Interviewer: A phenylalanine stands out from a strand of our target, SsrA-binding protein from Candidate Phyla bacteria, among tyrosine, leucine and charged neighbours. Facing it is a helical minibinder of 80 residues.

The target is: MPVIAENRKAYHEYFVEEELEAGIKLLGHEVKACKTQGASLVGSHVRVFKDEAYVLGMKIPVFAKAGNVTSYDQERTRKLLMRRGEINTIIGALSRKGFTAVPLKLYTDRDLIKIKIGIVRGKKEYDKREELKKREQLREIQREAKG

The starting binder is: GREERIQRELARLMREAKAIIREFDRTQVASEDLVERFLAVVSGLARAAKQSENAGEAFEGLFAAMDELSRRMAEAERRQ

How do they meet?

Designer: The binder's second and third helices cover the target's F49, Y54 and L56, with polar contacts around them. Every structure and binding outcome here is computed, and none is measured. Each design is compared with the template, the leading binder at that point, initially the starting sequence.

Interviewer: Is K50R in the binder predicted to strengthen binding?

Designer: No, predicted binding gets much weaker. The binder's K50, on the second helix, hydrogen-bonds to the backbone of target V42 and G57, touches G43 and forms a salt bridge with E75. Arginine keeps the charge, but no reliable pose emerges. Its broad, flat tip may not fit where lysine's compact one does.

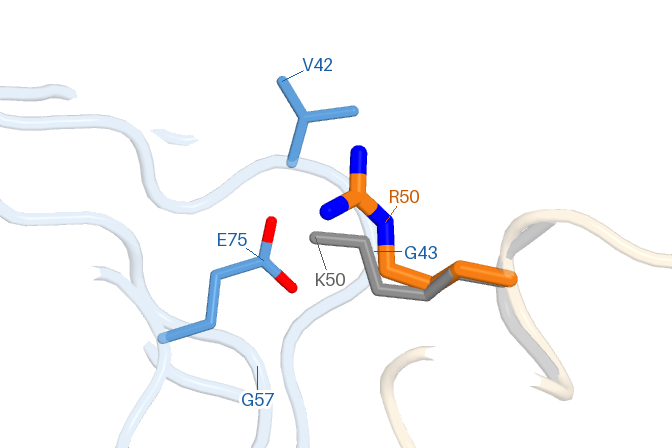
K50R overlaid on the template's pose near target V42, G43, G57 and E75, with the old side chain gray, the new one orange and target residues blue. The close-ups each come from a single predicted structure, whose polar contacts are dashed; a bond that most other predictions lack is treated as absent in the text.

Interviewer: Is modelled binding lower or higher after R47S?

Designer: Far lower. The binder's R47, on the same helix, pairs with target D73 and lies against E75. Serine is short and neutral, so it presumably cannot engage this acidic loop, and the pose becomes uncertain.

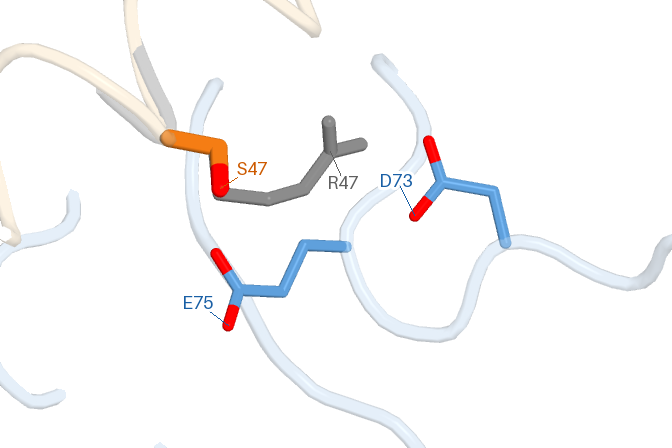
R47S overlaid on the template's pose, with target D73 and E75.

Interviewer: After G1S, does predicted binding go down?

Designer: No, it stays about level. At the binder's amino terminus, neither glycine nor serine makes lasting contact with the target. The template keeps glycine.

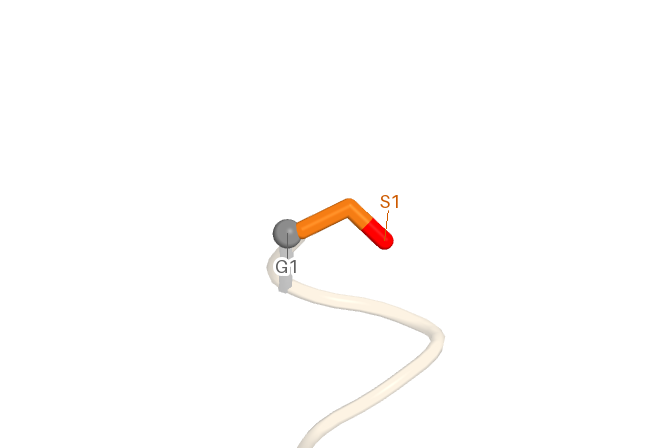
G1S with the old binder overlaid on the new pose, and no target residue near enough to draw.

Interviewer: What is the computed consequence of V42I with R47L?

Designer: Decline, and a large one. The binder's V42, on the second helix, rests against target F49, and isoleucine adds bulk there. Leucine at 47 removes the charge that pairs with target D73. That loss is a plausible cause, but the replacements come together and the pose is unreliable, so neither can be singled out.

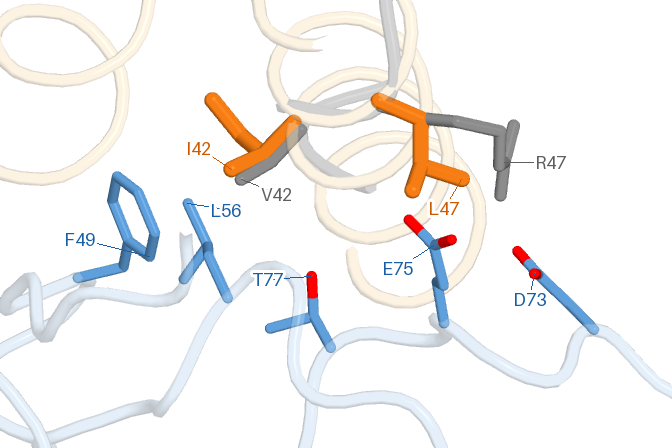
V42I and R47L overlaid on the template's pose, with target F49, L56, D73, E75 and T77.

Interviewer: How is predicted binding affected by R78Y?

Designer: Negatively. R78, near the end of the binder's third helix, forms a salt bridge with target D51. Tyrosine cannot supply that charge, which may explain why the complex has no dependable arrangement.

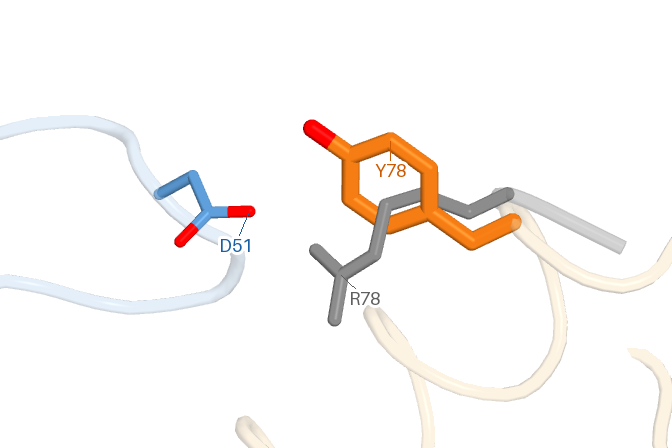
R78Y overlaid on the template's pose, with target D51.

Interviewer: Does A74D strengthen modelled binding?

Designer: No, it weakens it greatly. The binder's A74, on the third helix, sits against the target's K50. An acid beside lysine sounds attractive, yet the pose is left in doubt. Aspartate may crowd the spot or be repelled by target D51 next door.

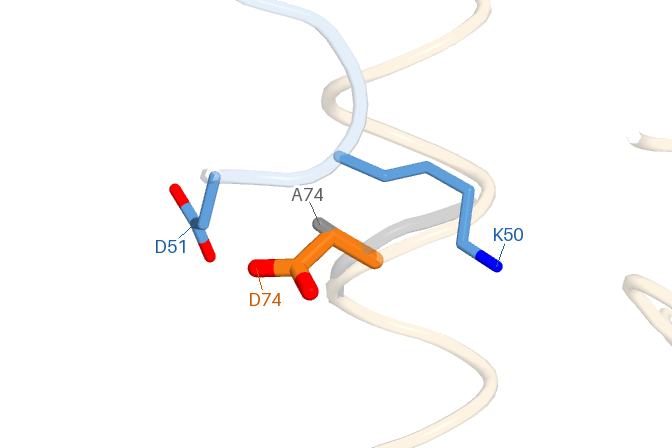
A74D overlaid on the template's pose, with target K50 and D51.

Interviewer: Is predicted binding lower or higher after K50I in the binder?

Designer: Much lower, with no trustworthy pose. Isoleucine can neither donate lysine's hydrogen bonds to the target backbone nor pair with target E75. Taken with the arginine result, this suggests the position needs both lysine's charge and its shape.

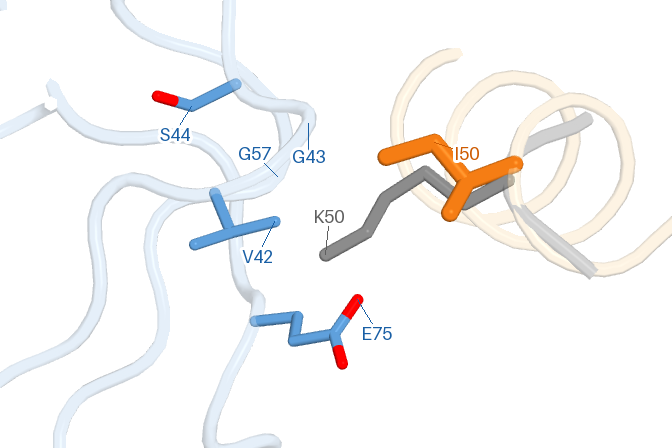
K50I overlaid on the template's pose, with target V42, G43, S44, G57 and E75.

Interviewer: With V35T and L39Q, does computed binding go down?

Designer: Yes, steeply. On the binder's second helix, V35 just grazes target K50, while L39 leans on target Y54. Both replacements add polarity, which probably suits an aromatic surface poorly. The placement is uncertain, and their separate effects are unknown.

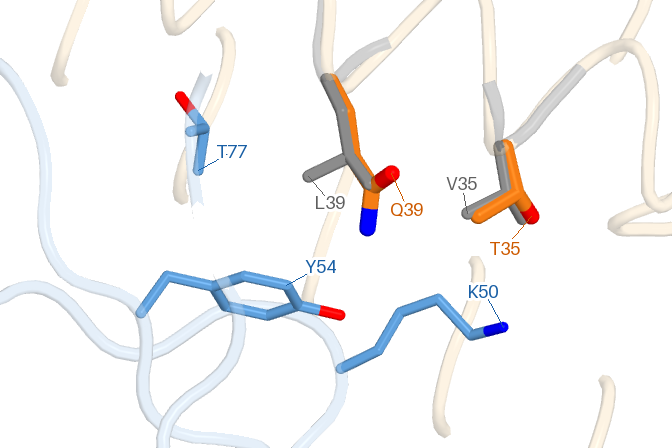
V35T and L39Q overlaid on the template's pose, with target K50, Y54 and T77.

Interviewer: What verdict describes the predicted consequence of S43T?

Designer: Decline, by a wide margin. The binder's S43, on the second helix, hydrogen-bonds to both the backbone and side chain of target T77. Threonine retains the hydroxyl but yields no convincing pose. Perhaps its extra methyl has no room, or turns the hydroxyl away.

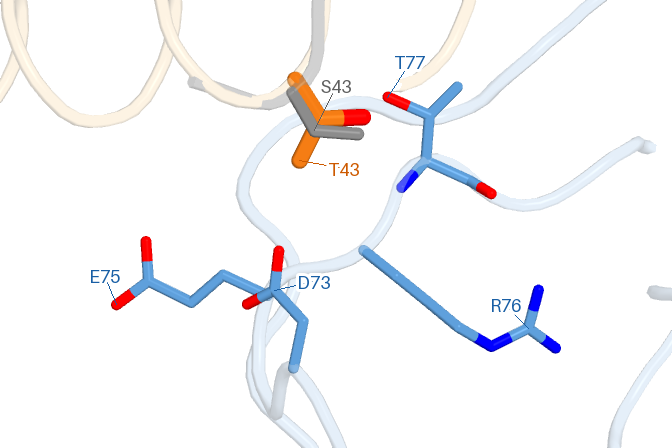
S43T overlaid on the template's pose, with target D73, E75, R76 and T77.

Interviewer: How do V42Y and R47K together affect modelled binding?

Designer: Very negatively, and the pose is unresolved. Tyrosine puts a large ring where the binder's valine meets target F49. Lysine keeps the charge at 47 but lacks arginine's reach and forked tip for target D73. Either could be responsible, so lysine's suitability remains open.

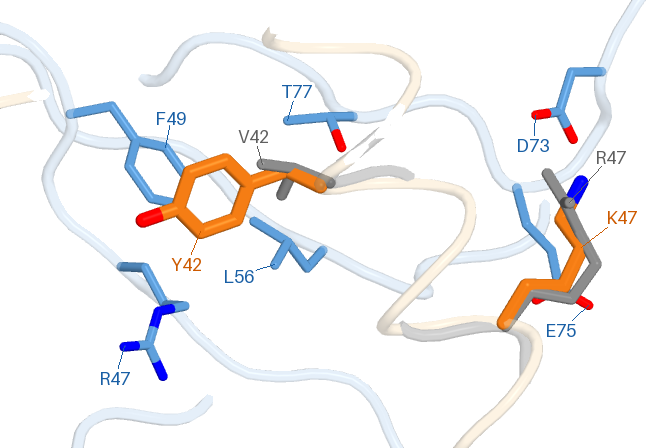
V42Y and R47K overlaid on the template's pose, with target R47, F49, L56, D73, E75 and T77.

Interviewer: Is L39M expected to strengthen binding?

Designer: No, expected binding is far weaker, without a settled pose. Methionine is hydrophobic too, but longer and more flexible. I infer that leucine's branched shape matters against target Y54, since neither design that changes it holds up.

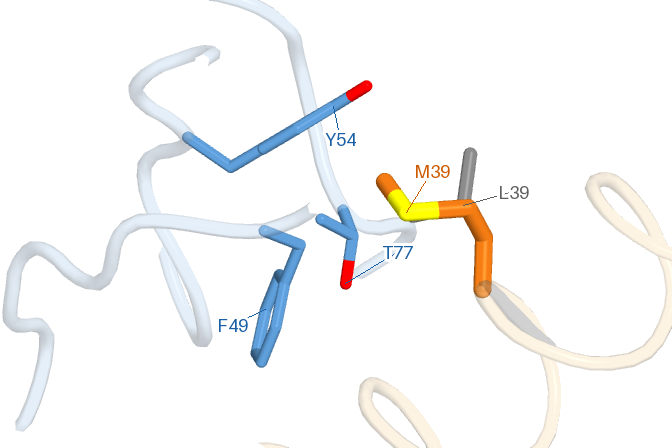
L39M overlaid on the template's pose, with target F49, Y54 and T77.

Interviewer: Is predicted binding lower or higher after M14R?

Designer: Neither; essentially the same. M14, on the binder's first helix, has no persistent target contact. Arginine touches target I141 and forms a salt bridge with E144, while binder K18 gains contacts with E144 and A145. These lie near the target's chain end, outside the main site, and bring no evident benefit. The template keeps methionine.

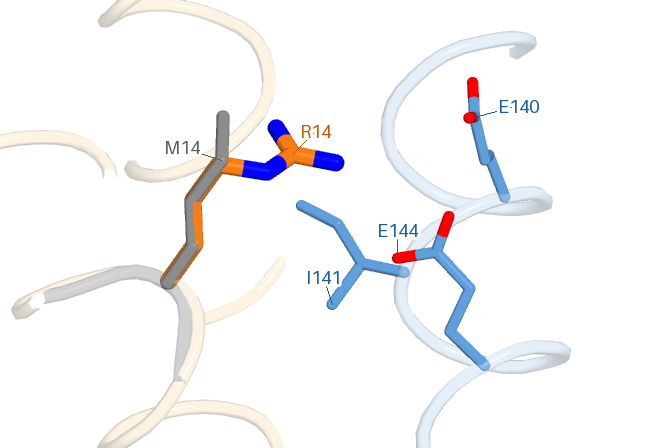
M14R with the old binder overlaid on the new pose, beside target E140, I141 and E144.

Interviewer: After E77M, does computed binding go down?

Designer: Yes, sharply. The binder's E77, on the third helix, lies along target K50 and forms a salt bridge with it. Methionine could offer the nonpolar contact but not the charge, a likely reason no firm pose appears.

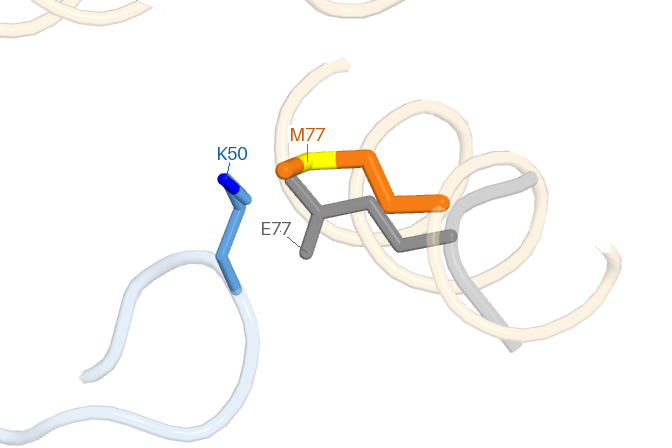
E77M overlaid on the template's pose, with target K50.

Interviewer: What is the modelled consequence of R47V?

Designer: Decline, a severe one, with the pose again doubtful. Valine has neither the length nor the charge to pair with target D73 as the binder's arginine does. A polar and a nonpolar substitute now fare similarly, which points to the lost arginine itself.

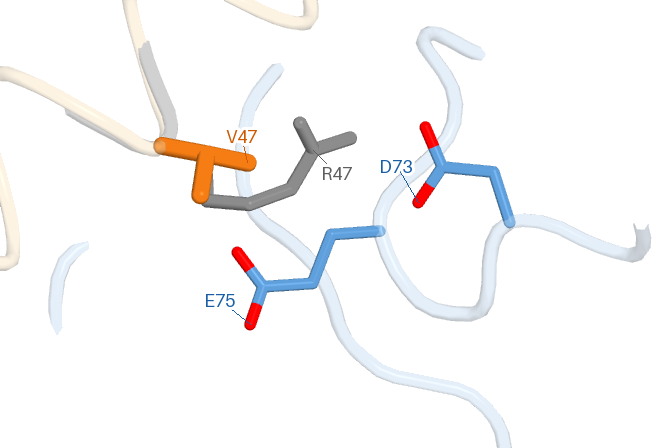
R47V overlaid on the template's pose, with target D73 and E75.

Interviewer: How is predicted binding affected by S31T?

Designer: It isn't, really. Position 31 lies in a binder loop, where neither residue engages the target consistently, so an extra methyl probably matters little. The template is still the starting sequence.

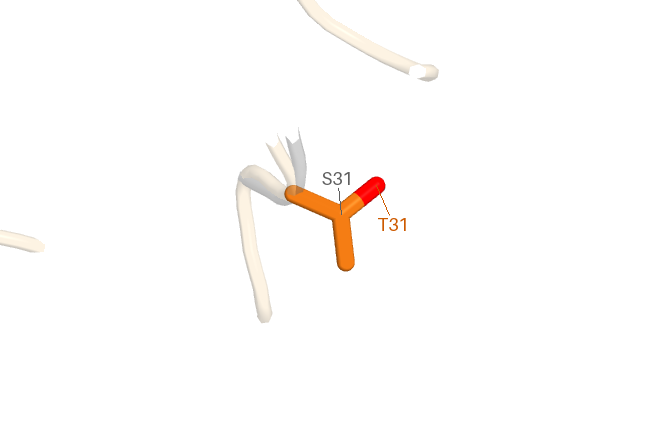
S31T with the old binder overlaid on the new pose, and no target residue near enough to draw.

Interviewer: Does L69F strengthen predicted binding?

Designer: Yes, it does, and this design becomes the template. Neither leucine nor phenylalanine at this third-helix position holds a target contact here, but the neighbouring binder S70 gains a hydrogen bond to the backbone of target K50. The effect looks indirect, perhaps because the larger ring adjusts how the helix sits.

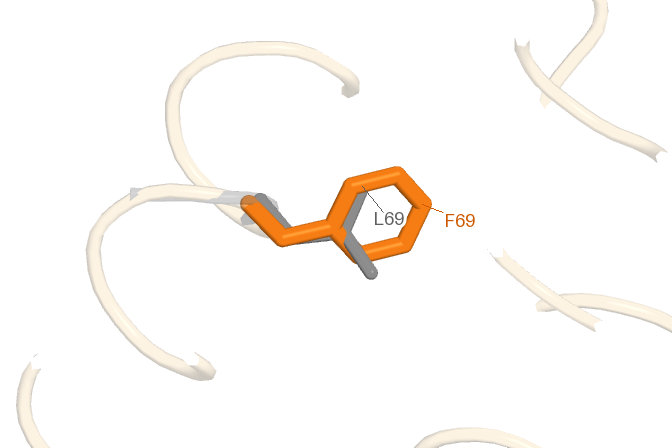
L69F, with no target residue near enough to draw.

Interviewer: Is modelled binding lower or higher after S70I?

Designer: Much higher, so the template now carries L69F and S70I. The binder's serine touches target F49 and K50 and hydrogen-bonds to the latter's backbone. Isoleucine keeps only the F49 contact, where a hydrophobic side chain plausibly suits the ring.

The pose also shifts. Binder A30 gains a backbone hydrogen bond to target K50, L39 reaches target F49, and binder R47 settles against target E75. Meanwhile binder V42 leaves target F49, F63 leaves target L56, and E60 loses a salt bridge with target R47. The gain may belong to this whole rearrangement.

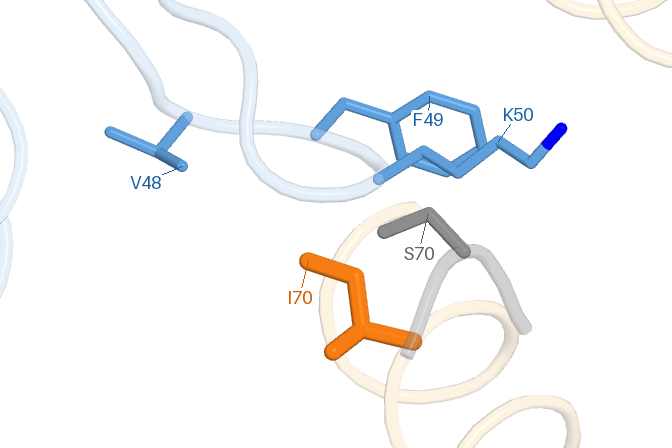
S70I, with target V48, F49 and K50.

Interviewer: With A65V and I70S, does predicted binding go down?

Designer: No, it goes up, and both replacements enter the template. Position 65, on the binder's third helix, makes no lasting target contact as alanine or valine. The restored S70 trades isoleucine's contact with target F49 for the hydrogen bond to target K50's backbone. Binder M66 gains contact with target L56, while the binder's A30 and V35 both let go of target K50.

This design differs from the earlier L69F template only by A65V, which implicates valine, perhaps through packing within the binder. It doesn't show that serine beats isoleucine when valine is present.

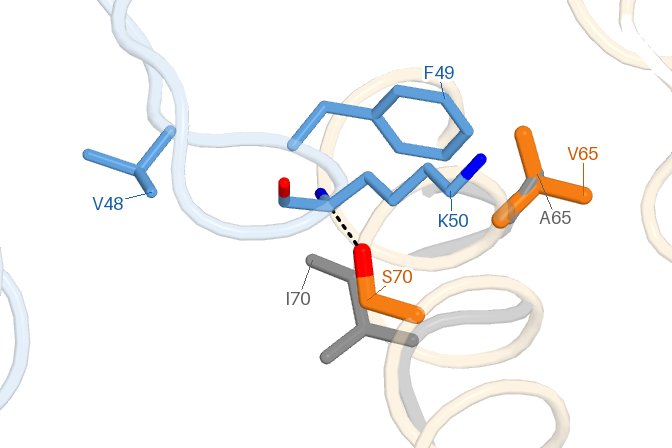
I70S and A65V, with target V48, F49 and K50.

Interviewer: Which design comes out best overall?

Designer: That last one, with A65V and L69F as its only changes from the start. Its predicted binding is far better than the starting binder's, and its interface is modelled with confidence. In this complex, binder F69 does reach target F49.

Its sequence is: GREERIQRELARLMREAKAIIREFDRTQVASEDLVERFLAVVSGLARAAKQSENAGEAFEGLFAVMDEFSRRMAEAERRQ

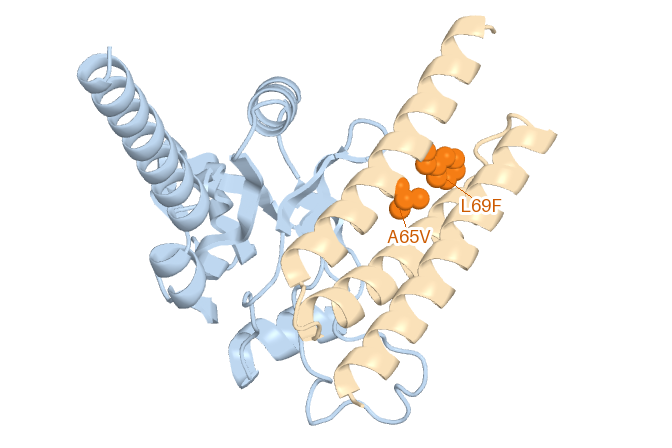
The whole final complex, with the target pale blue, the binder pale orange and side chains that differ from the start as orange spheres.

Interviewer: So what does this target want from a binder?

Designer: The predictions favor a hydrophobic centre with closely fitted polar edges. Binder F38, L39, M66, F69 and M73 surround target F49, with L39 also meeting Y54. Binder V42, A46, L62 and M66 cover target L56, and F59 and F63 lie against target H45. Valine at binder position 65 appears to help indirectly.

At the edges, they favor binder lysine at 50 for the target's G57 backbone and E75, arginine at 47 for D73, and serine at 43 for T77. Binder D67 pairs with target R47. Position 70 can offer serine to the target's K50 backbone or isoleucine to F49, depending on context. Binder A74, E77 and R78 are worth keeping, although their contacts with target K50 and D51 appear in the starting pose and not the final one.

The predictions argue against stripping the charges from binder positions 47, 50, 77 and 78, putting an acid at 74, or assuming a similar side chain will do. K50R, S43T and L39M all look mild, yet each greatly weakens predicted binding.